# Swapping side chains in an antibody Fv against a Variovorax protein

The target is a carboxypeptidase regulatory-like domain-containing protein from Variovorax, possibly just one domain of it. Its site combines loops with a neighbouring helix and strands.

Target sequence: MSSVQAFIISKNLRRALLVCACAAGAFGAQAQSAMPQWKGEGAVRYVCGGIGSDESNAIRAAMKDHPLALLFARADGAYLADVQVDIKGADGAPSLTWRASGPVCLVDIPAGRYTISATTTGGDAKSQSVTVGGGSKTASFRF

Starting antibody Fv: VH: EVQLQQSGPELVKPGASVKVSCKASGYSFTNLSMYWVKQNHGESLEWIAYINGYLGKIFYNQKFQGKATVTLDKSSSTAFMHLNSLTSEDSAVYYCARLYDYFTFWGQGTLVTVSA VL: QAVVTQESALTTSPGETVTLTCRSSTGIDPDISFVNWVQEKPDHLFSGLIGVDNYRNPGVPARFSGSLTGDKAVLTITGAQTEDEAIYFCALLEFNVFVFGGGTKLTVL

Numbering runs sequentially along each chain, without an antibody scheme. Nothing here is measured: every structure and every effect on binding is a prediction.

At the start, heavy-chain loops contact target Ile51 and the stretch from Arg74 to Ala81. The light chain shares that stretch and also reaches the target helix at Arg60 and Met63 and the strand from Thr138 to Arg142. Each variant is built on, and compared with, the incumbent, meaning the best design so far.

## 1. Light-chain 31, 32 and 93

With tyrosine in place of Asp31, threonine in place of Ile32 and proline in place of Leu93, all light-chain, predicted affinity decreases sharply. The original residues touch target Thr138 and Ser140, Met63, and Gly77, respectively. No reliable pose emerges, so lost hydrophobic contact and a proline-distorted loop are only possibilities.

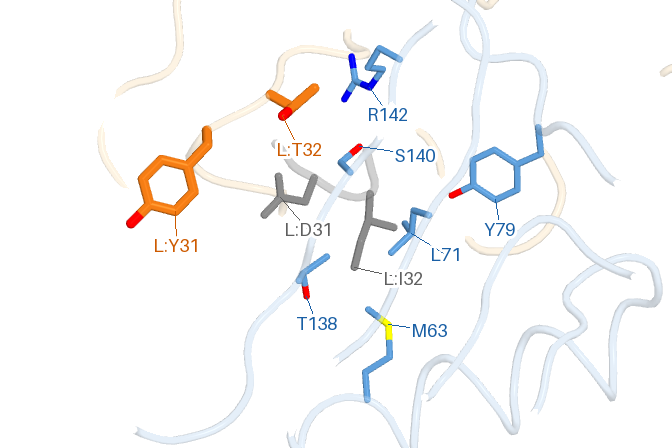
Light-chain Tyr31 and Thr32 are overlaid on the earlier pose near target Met63, Thr138 and Ser140, with old side chains gray, new ones orange and target residues blue. The close-ups each come from a single predicted structure, whose polar contacts are dashed; a bond that most other predictions lack is treated as absent in the text.

## 2. Heavy-chain 54; light-chain 31, 34 and 93

This variant has aspartate in place of heavy-chain Tyr54, tyrosines in place of light-chain Asp31 and Phe34, and isoleucine in place of light-chain Leu93. It is predicted to bind far worse. Tyr54 hydrogen-bonds to target Arg74 and lies against Ala78 and Leu80. Aspartate probably cannot cover that surface, though the new contacts are uncertain.

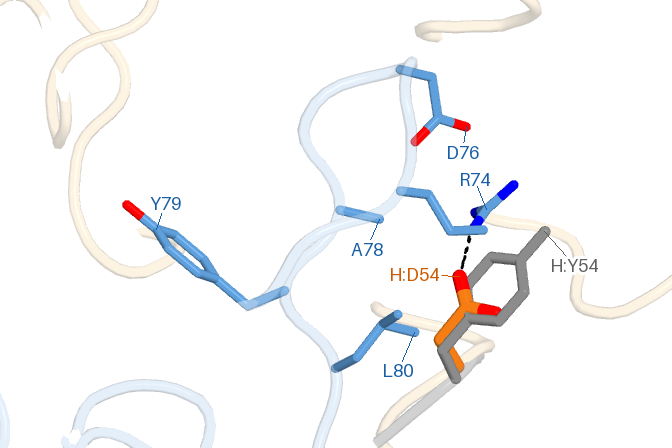
Aspartate in place of heavy-chain Tyr54, with target Arg74, Ala78 and Leu80.

## 3. Heavy-chain 54 and 59; light-chain 31

Isoleucine in place of heavy-chain Tyr54, leucine in place of heavy-chain Phe59 and glutamate in place of light-chain Asp31 are together predicted to impair binding severely. The antibody cannot be placed with confidence. It gives up aromatic rings against target Leu80 and Ile51, where hydrophobicity alone may not suffice.

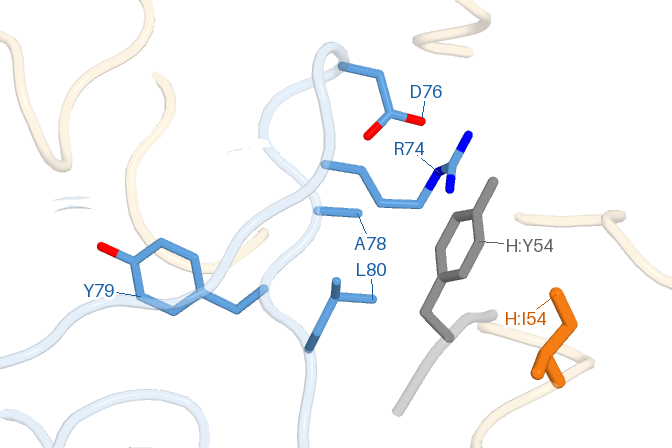
Heavy-chain Ile54 overlaid on the earlier pose, near target Arg74 and Leu80.

## 4. Heavy-chain 52, 54, 55 and 102

The heavy chain takes phenylalanine in place of Asn52, valines in place of Tyr54 and Leu55, and lysine in place of Tyr102. Predicted affinity decreases steeply. No dependable pose results, but phenylalanine cannot reproduce asparagine's hydrogen bond to the target Tyr79 backbone, and the valines may fall short of target Leu80.

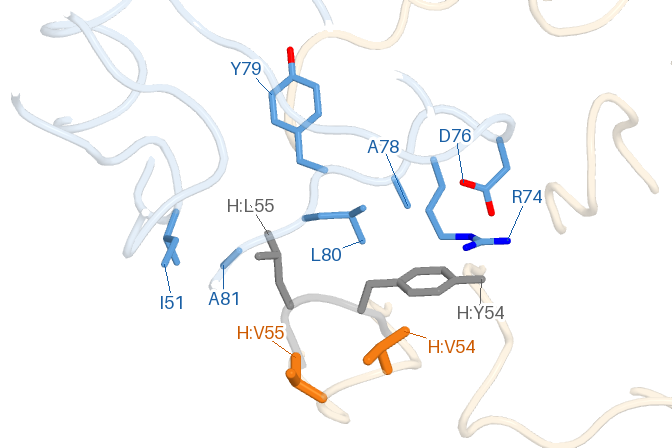
Heavy-chain Val54 and Val55 overlaid on the earlier pose, near target Tyr79, Leu80 and Ala81.

## 5. Heavy-chain 99 and 101; light-chain 34 and 93

Heavy-chain tyrosine in place of Leu99 and leucine in place of Asp101 join light-chain tyrosine in place of Phe34 and asparagine in place of Leu93. The variant is predicted to bind much more weakly. All four original residues contact target Asp76 or Gly77, so the fit around that loop may suffer; the new arrangement is unresolved.

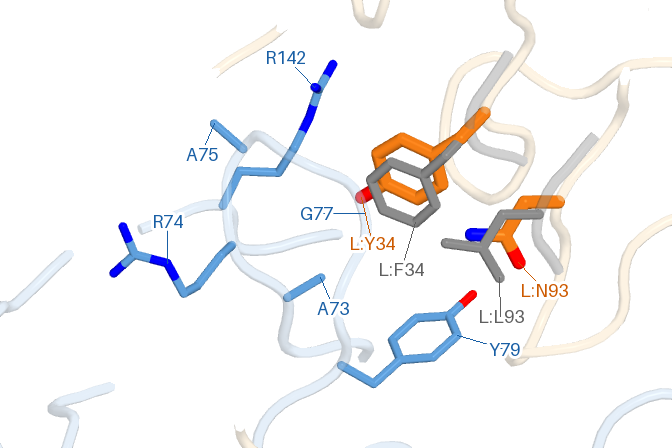
Light-chain Tyr34 and Asn93, with target Ala73, Gly77 and Arg142.

## 6. Heavy-chain 57 and 99; light-chain 31 and 93

With heavy-chain arginine in place of Lys57 and tyrosine in place of Leu99, plus phenylalanines in place of light-chain Asp31 and Leu93, the design is predicted to bind better. It becomes the incumbent.

Light-chain Asp31 meets only target Thr138 and Ser140, whereas Phe31 also reaches Met63, Ala69, Leu70, Leu71 and Ala139. This largely nonpolar patch should suit a ring better than a carboxylate. Heavy-chain Tyr99 stays against target Asp76, while heavy-chain Arg57 and light-chain Phe93 merely graze the target, and light-chain Pro30 loses its backbone hydrogen bond to target Arg142. The added packing is a plausible explanation, but no swap is isolated.

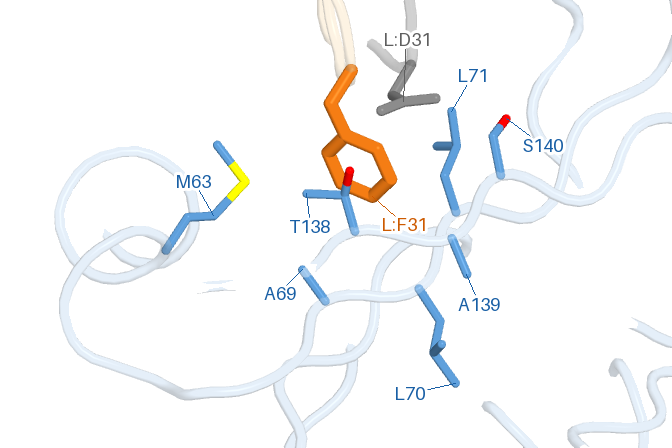
Phenylalanine in place of light-chain Asp31, with target Met63, Ala69, Leu71 and Thr138.

## 7. Heavy-chain 50, 55 and 101

Isoleucine in place of Tyr50, methionine in place of Leu55 and phenylalanine in place of Asp101, all heavy-chain, are predicted to impair binding greatly. Leu55 nestles among target Ile51, Tyr79, Leu80 and Ala81, and Asp101 shares a backbone hydrogen bond with target Asp76. Either could be disturbed, but no trustworthy pose shows how.

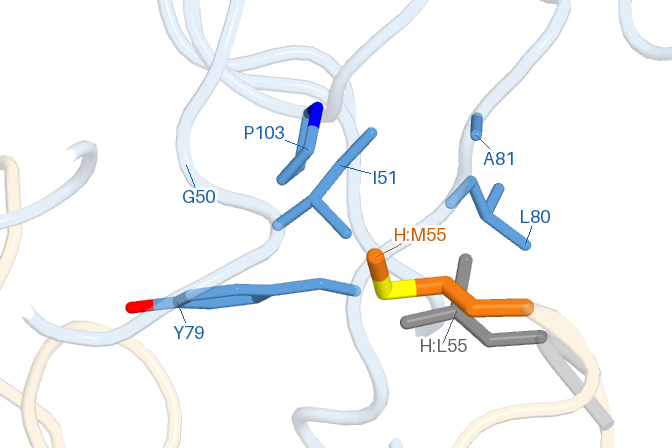
Methionine in place of heavy-chain Leu55, with target Ile51, Tyr79 and Leu80.

## 8. Heavy-chain 50, 54 and 99; light-chain 29

The heavy chain receives arginine in place of Tyr50, aspartate in place of Tyr54 and asparagine in place of Tyr99, alongside tyrosine in place of light-chain Asp29. Predicted affinity decreases markedly. The complex is poorly defined, perhaps because three rings facing the target's Arg74–Leu80 stretch give way to polar groups.

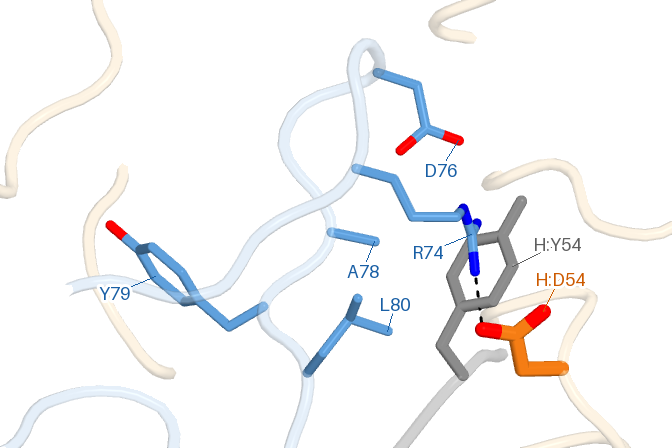
Aspartate in place of heavy-chain Tyr54, with target Arg74, Asp76 and Leu80.

## 9. Heavy-chain 33 and 54

Carrying asparagines in place of heavy-chain Ser33 and Tyr54, the variant is predicted to bind worse. Asn33 hydrogen-bonds to target Asp76, which serine only brushes in the incumbent. Asn54 keeps the hydrogen bond to target Arg74 and contact with Leu80 but loses Ala78, and light-chain Phe31 loses target Ser140. Hydrogen bonds apparently do not make up for reduced packing.

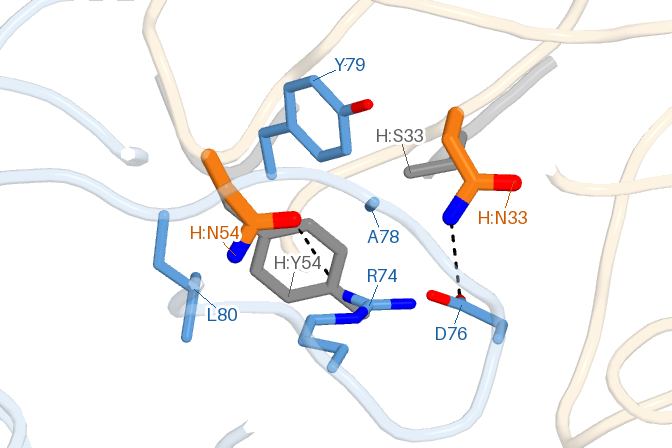
Heavy-chain Asn33 and Asn54, with target Arg74, Asp76 and Ala78.

## 10. Heavy-chain 102; light-chain 52, 94 and 95

Serine in place of heavy-chain Tyr102 accompanies light-chain arginine in place of Val52, proline in place of Glu94 and tyrosine in place of Phe95. The result is predicted to bind far more weakly. Its pose is uncertain, but proline cannot keep glutamate's salt bridge to target Arg60, and an added hydroxyl may crowd the space between target Gly50, Ser56 and Val104.

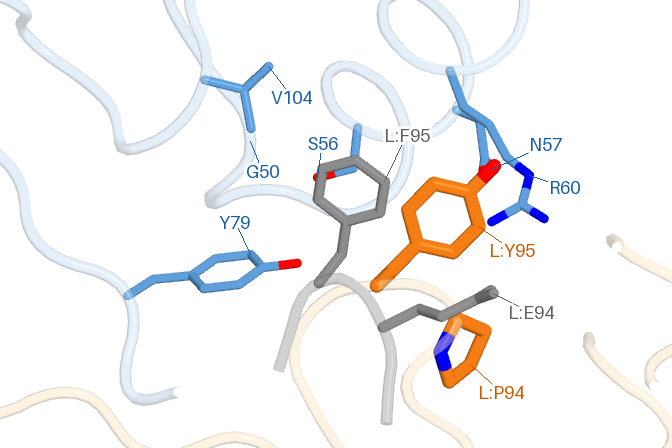
Light-chain Pro94 and Tyr95 overlaid on the earlier pose, near target Ser56, Arg60 and Tyr79.

## 11. Heavy-chain 50 and 54; light-chain 53

With heavy-chain valine in place of Tyr50 and arginine in place of Tyr54, plus glutamine in place of light-chain Asp53, predicted affinity decreases greatly. Absent a credible pose, charge offers a tentative explanation: the new arginine would face target Arg74, and glutamine forfeits the salt bridge to target Arg142.

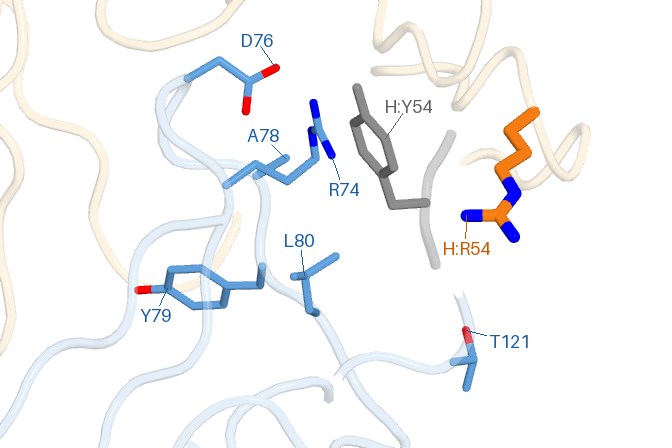
Heavy-chain Arg54 overlaid on the earlier pose, near target Arg74, Asp76 and Leu80.

## 12. Heavy-chain 33; light-chain 96

Lysine in place of heavy-chain Ser33 and valine in place of light-chain Asn96 leave predicted affinity about unchanged. Both replace glancing contacts: lysine lies along target Asp76–Ala78 and bonds to the Asp76 backbone, while valine meets target Ile51. However, heavy-chain Tyr54 shifts its hydrogen bond from target Arg74 to Asp76, and heavy-chain Leu55 and Asp101 each lose an interaction. Gains and losses may cancel, and the incumbent stays.

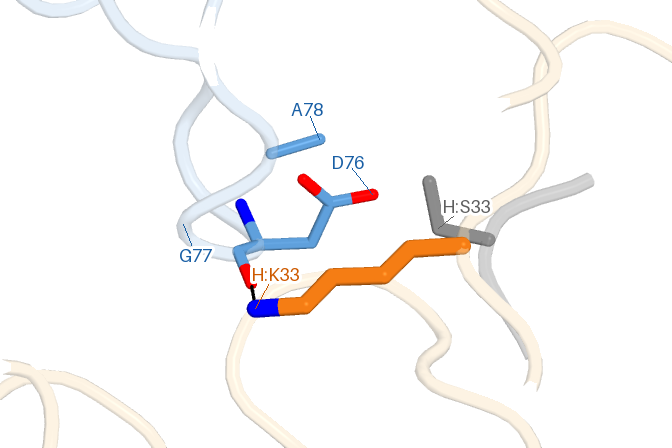
Lysine in place of heavy-chain Ser33, with target Asp76, Gly77 and Ala78.

## 13. Heavy-chain 55; light-chain 34, 95 and 96

Isoleucine in place of heavy-chain Leu55 comes with light-chain aspartate in place of Phe34, lysine in place of Phe95 and tyrosine in place of Asn96. These swaps are predicted to impair binding severely. Phe34 rests on target Gly77 and Arg142, and Phe95 on a patch including target Tyr79 and Val104. Burying charges there is probably costly, though no clear pose confirms it.

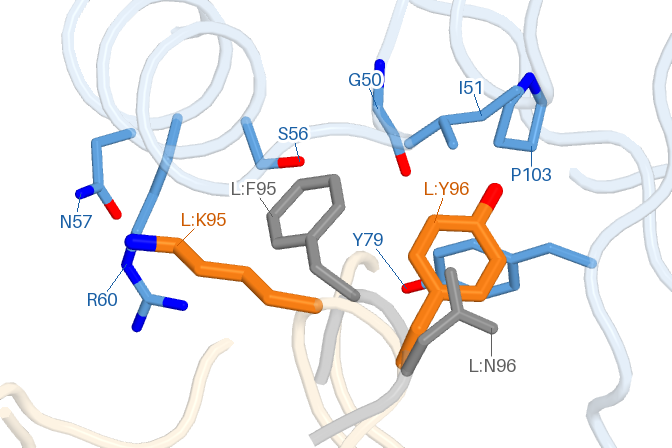
Light-chain Lys95 and Tyr96 overlaid on the earlier pose, near target Gly50, Arg60 and Tyr79.

## 14. Heavy-chain 56 and 102

Proline in place of heavy-chain Gly56 and arginine in place of heavy-chain Tyr102 are predicted to improve binding, and both carry forward. The contacts do not explain why. Position 56 has no steady target contact before or after, and arginine touches target Ala75 as tyrosine does. Heavy-chain Arg57 settles against target Ile51, but heavy-chain Tyr54 and Asp101 lose their hydrogen bonds. Proline may stiffen its loop.

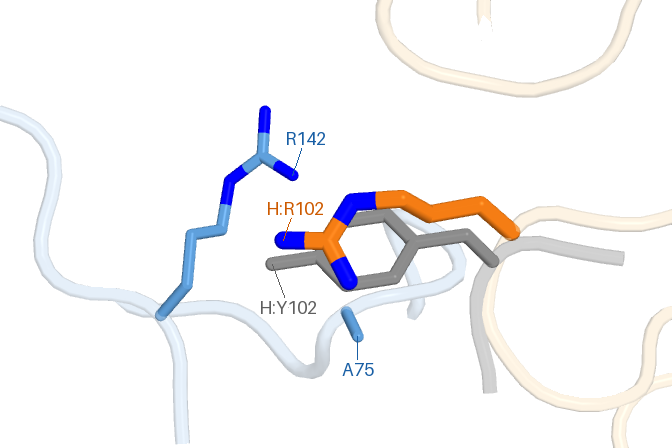
Arginine in place of heavy-chain Tyr102, with target Ala75 and Arg142.

## 15. Heavy-chain 28; light-chain 32 and 94

Given threonine in place of heavy-chain Ser28, plus light-chain valine in place of Ile32 and aspartate in place of Glu94, the variant is predicted to bind more tightly. It becomes the incumbent.

Light-chain position 32 trades packing against target Arg60 and Met63 for a backbone hydrogen bond to Tyr79. The shorter acid keeps the salt bridge to target Arg60, and heavy-chain position 28 still makes no steady contact. Heavy-chain Tyr54 regains its bond to target Arg74, while light-chain Phe93 takes over from Phe95 in packing against target Tyr79. Shorter side chains may let the light chain reseat.

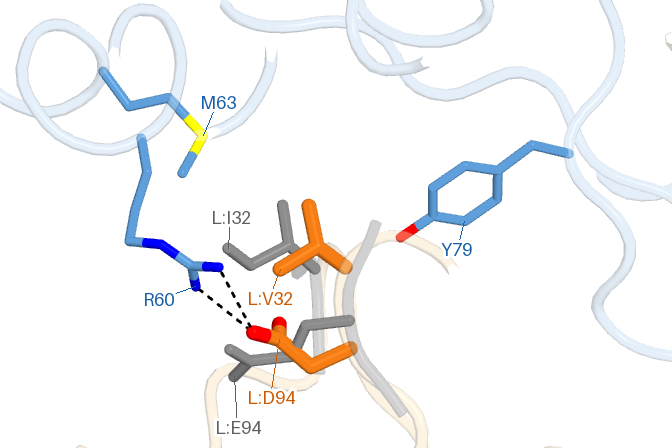
Light-chain Val32 and Asp94, with target Arg60, Met63 and Tyr79.

## 16. Heavy-chain 101; light-chain 31

With serine in place of heavy-chain Asp101 and tyrosine in place of light-chain Phe31, the design is predicted to bind far worse and is dropped. No reliable pose emerges. A hydroxyl may be unwelcome in the nonpolar patch around target Leu71. Yet Asp101, though only skimming target Ala75 and Asp76, could help shape its own loop.

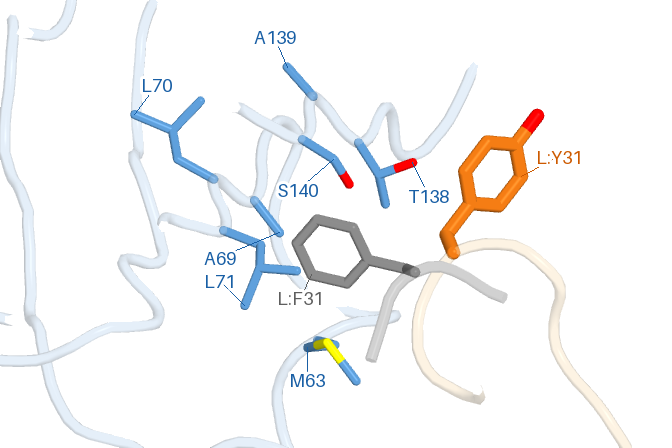
Light-chain Tyr31 overlaid on the earlier pose, near target Met63, Leu71 and Thr138.

## The resulting design

Variant 15 is the overall best and is predicted to bind far more tightly than the start. It accumulates heavy-chain Thr28, Pro56, Arg57, Tyr99 and Arg102, and light-chain Phe31, Val32, Phe93 and Asp94.

Final sequence: VH: EVQLQQSGPELVKPGASVKVSCKASGYTFTNLSMYWVKQNHGESLEWIAYINGYLPRIFYNQKFQGKATVTLDKSSSTAFMHLNSLTSEDSAVYYCARYYDRFTFWGQGTLVTVSA VL: QAVVTQESALTTSPGETVTLTCRSSTGIDPFVSFVNWVQEKPDHLFSGLIGVDNYRNPGVPARFSGSLTGDKAVLTITGAQTEDEAIYFCALFDFNVFVFGGGTKLTVL

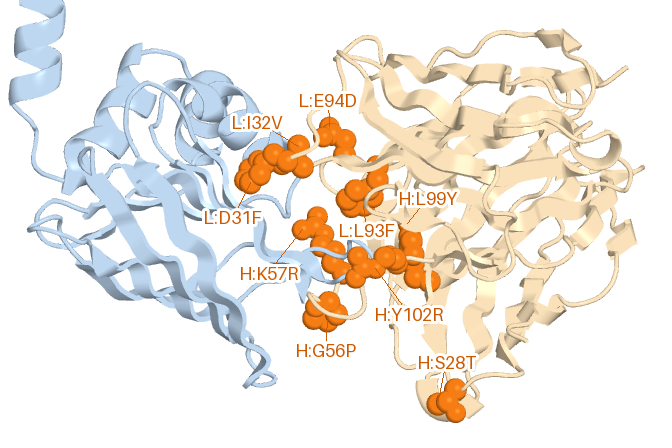
The whole final complex, with the target pale blue, the binder pale orange and side chains that differ from the start as orange spheres.

## What this target wants

In the light chain, the predictions favor nonpolar rings flanked by acids. Phe31 covers the patch around target Met63 and Leu71, while Phe34, Phe93 and Phe95 meet target Gly77, Tyr79 and the helix, respectively. Acids at light-chain 53 and 94 pair with target Arg142 and Arg60.

In the heavy chain, they favor Tyr54 across target Arg74, Ala78 and Leu80, and hydrophobic Leu55 and Phe59 against target Ile51. Small polar residues at heavy-chain 33 and 52 supply hydrogen bonds to target Asp76 and the Tyr79 backbone.

They disfavor replacing heavy-chain Tyr54 or Asp101, putting tyrosine at light-chain 31 or 34, swapping the light-chain rings for charges, and removing either salt bridge. Every variant combines swaps, so these preferences are inferred from groups of changes.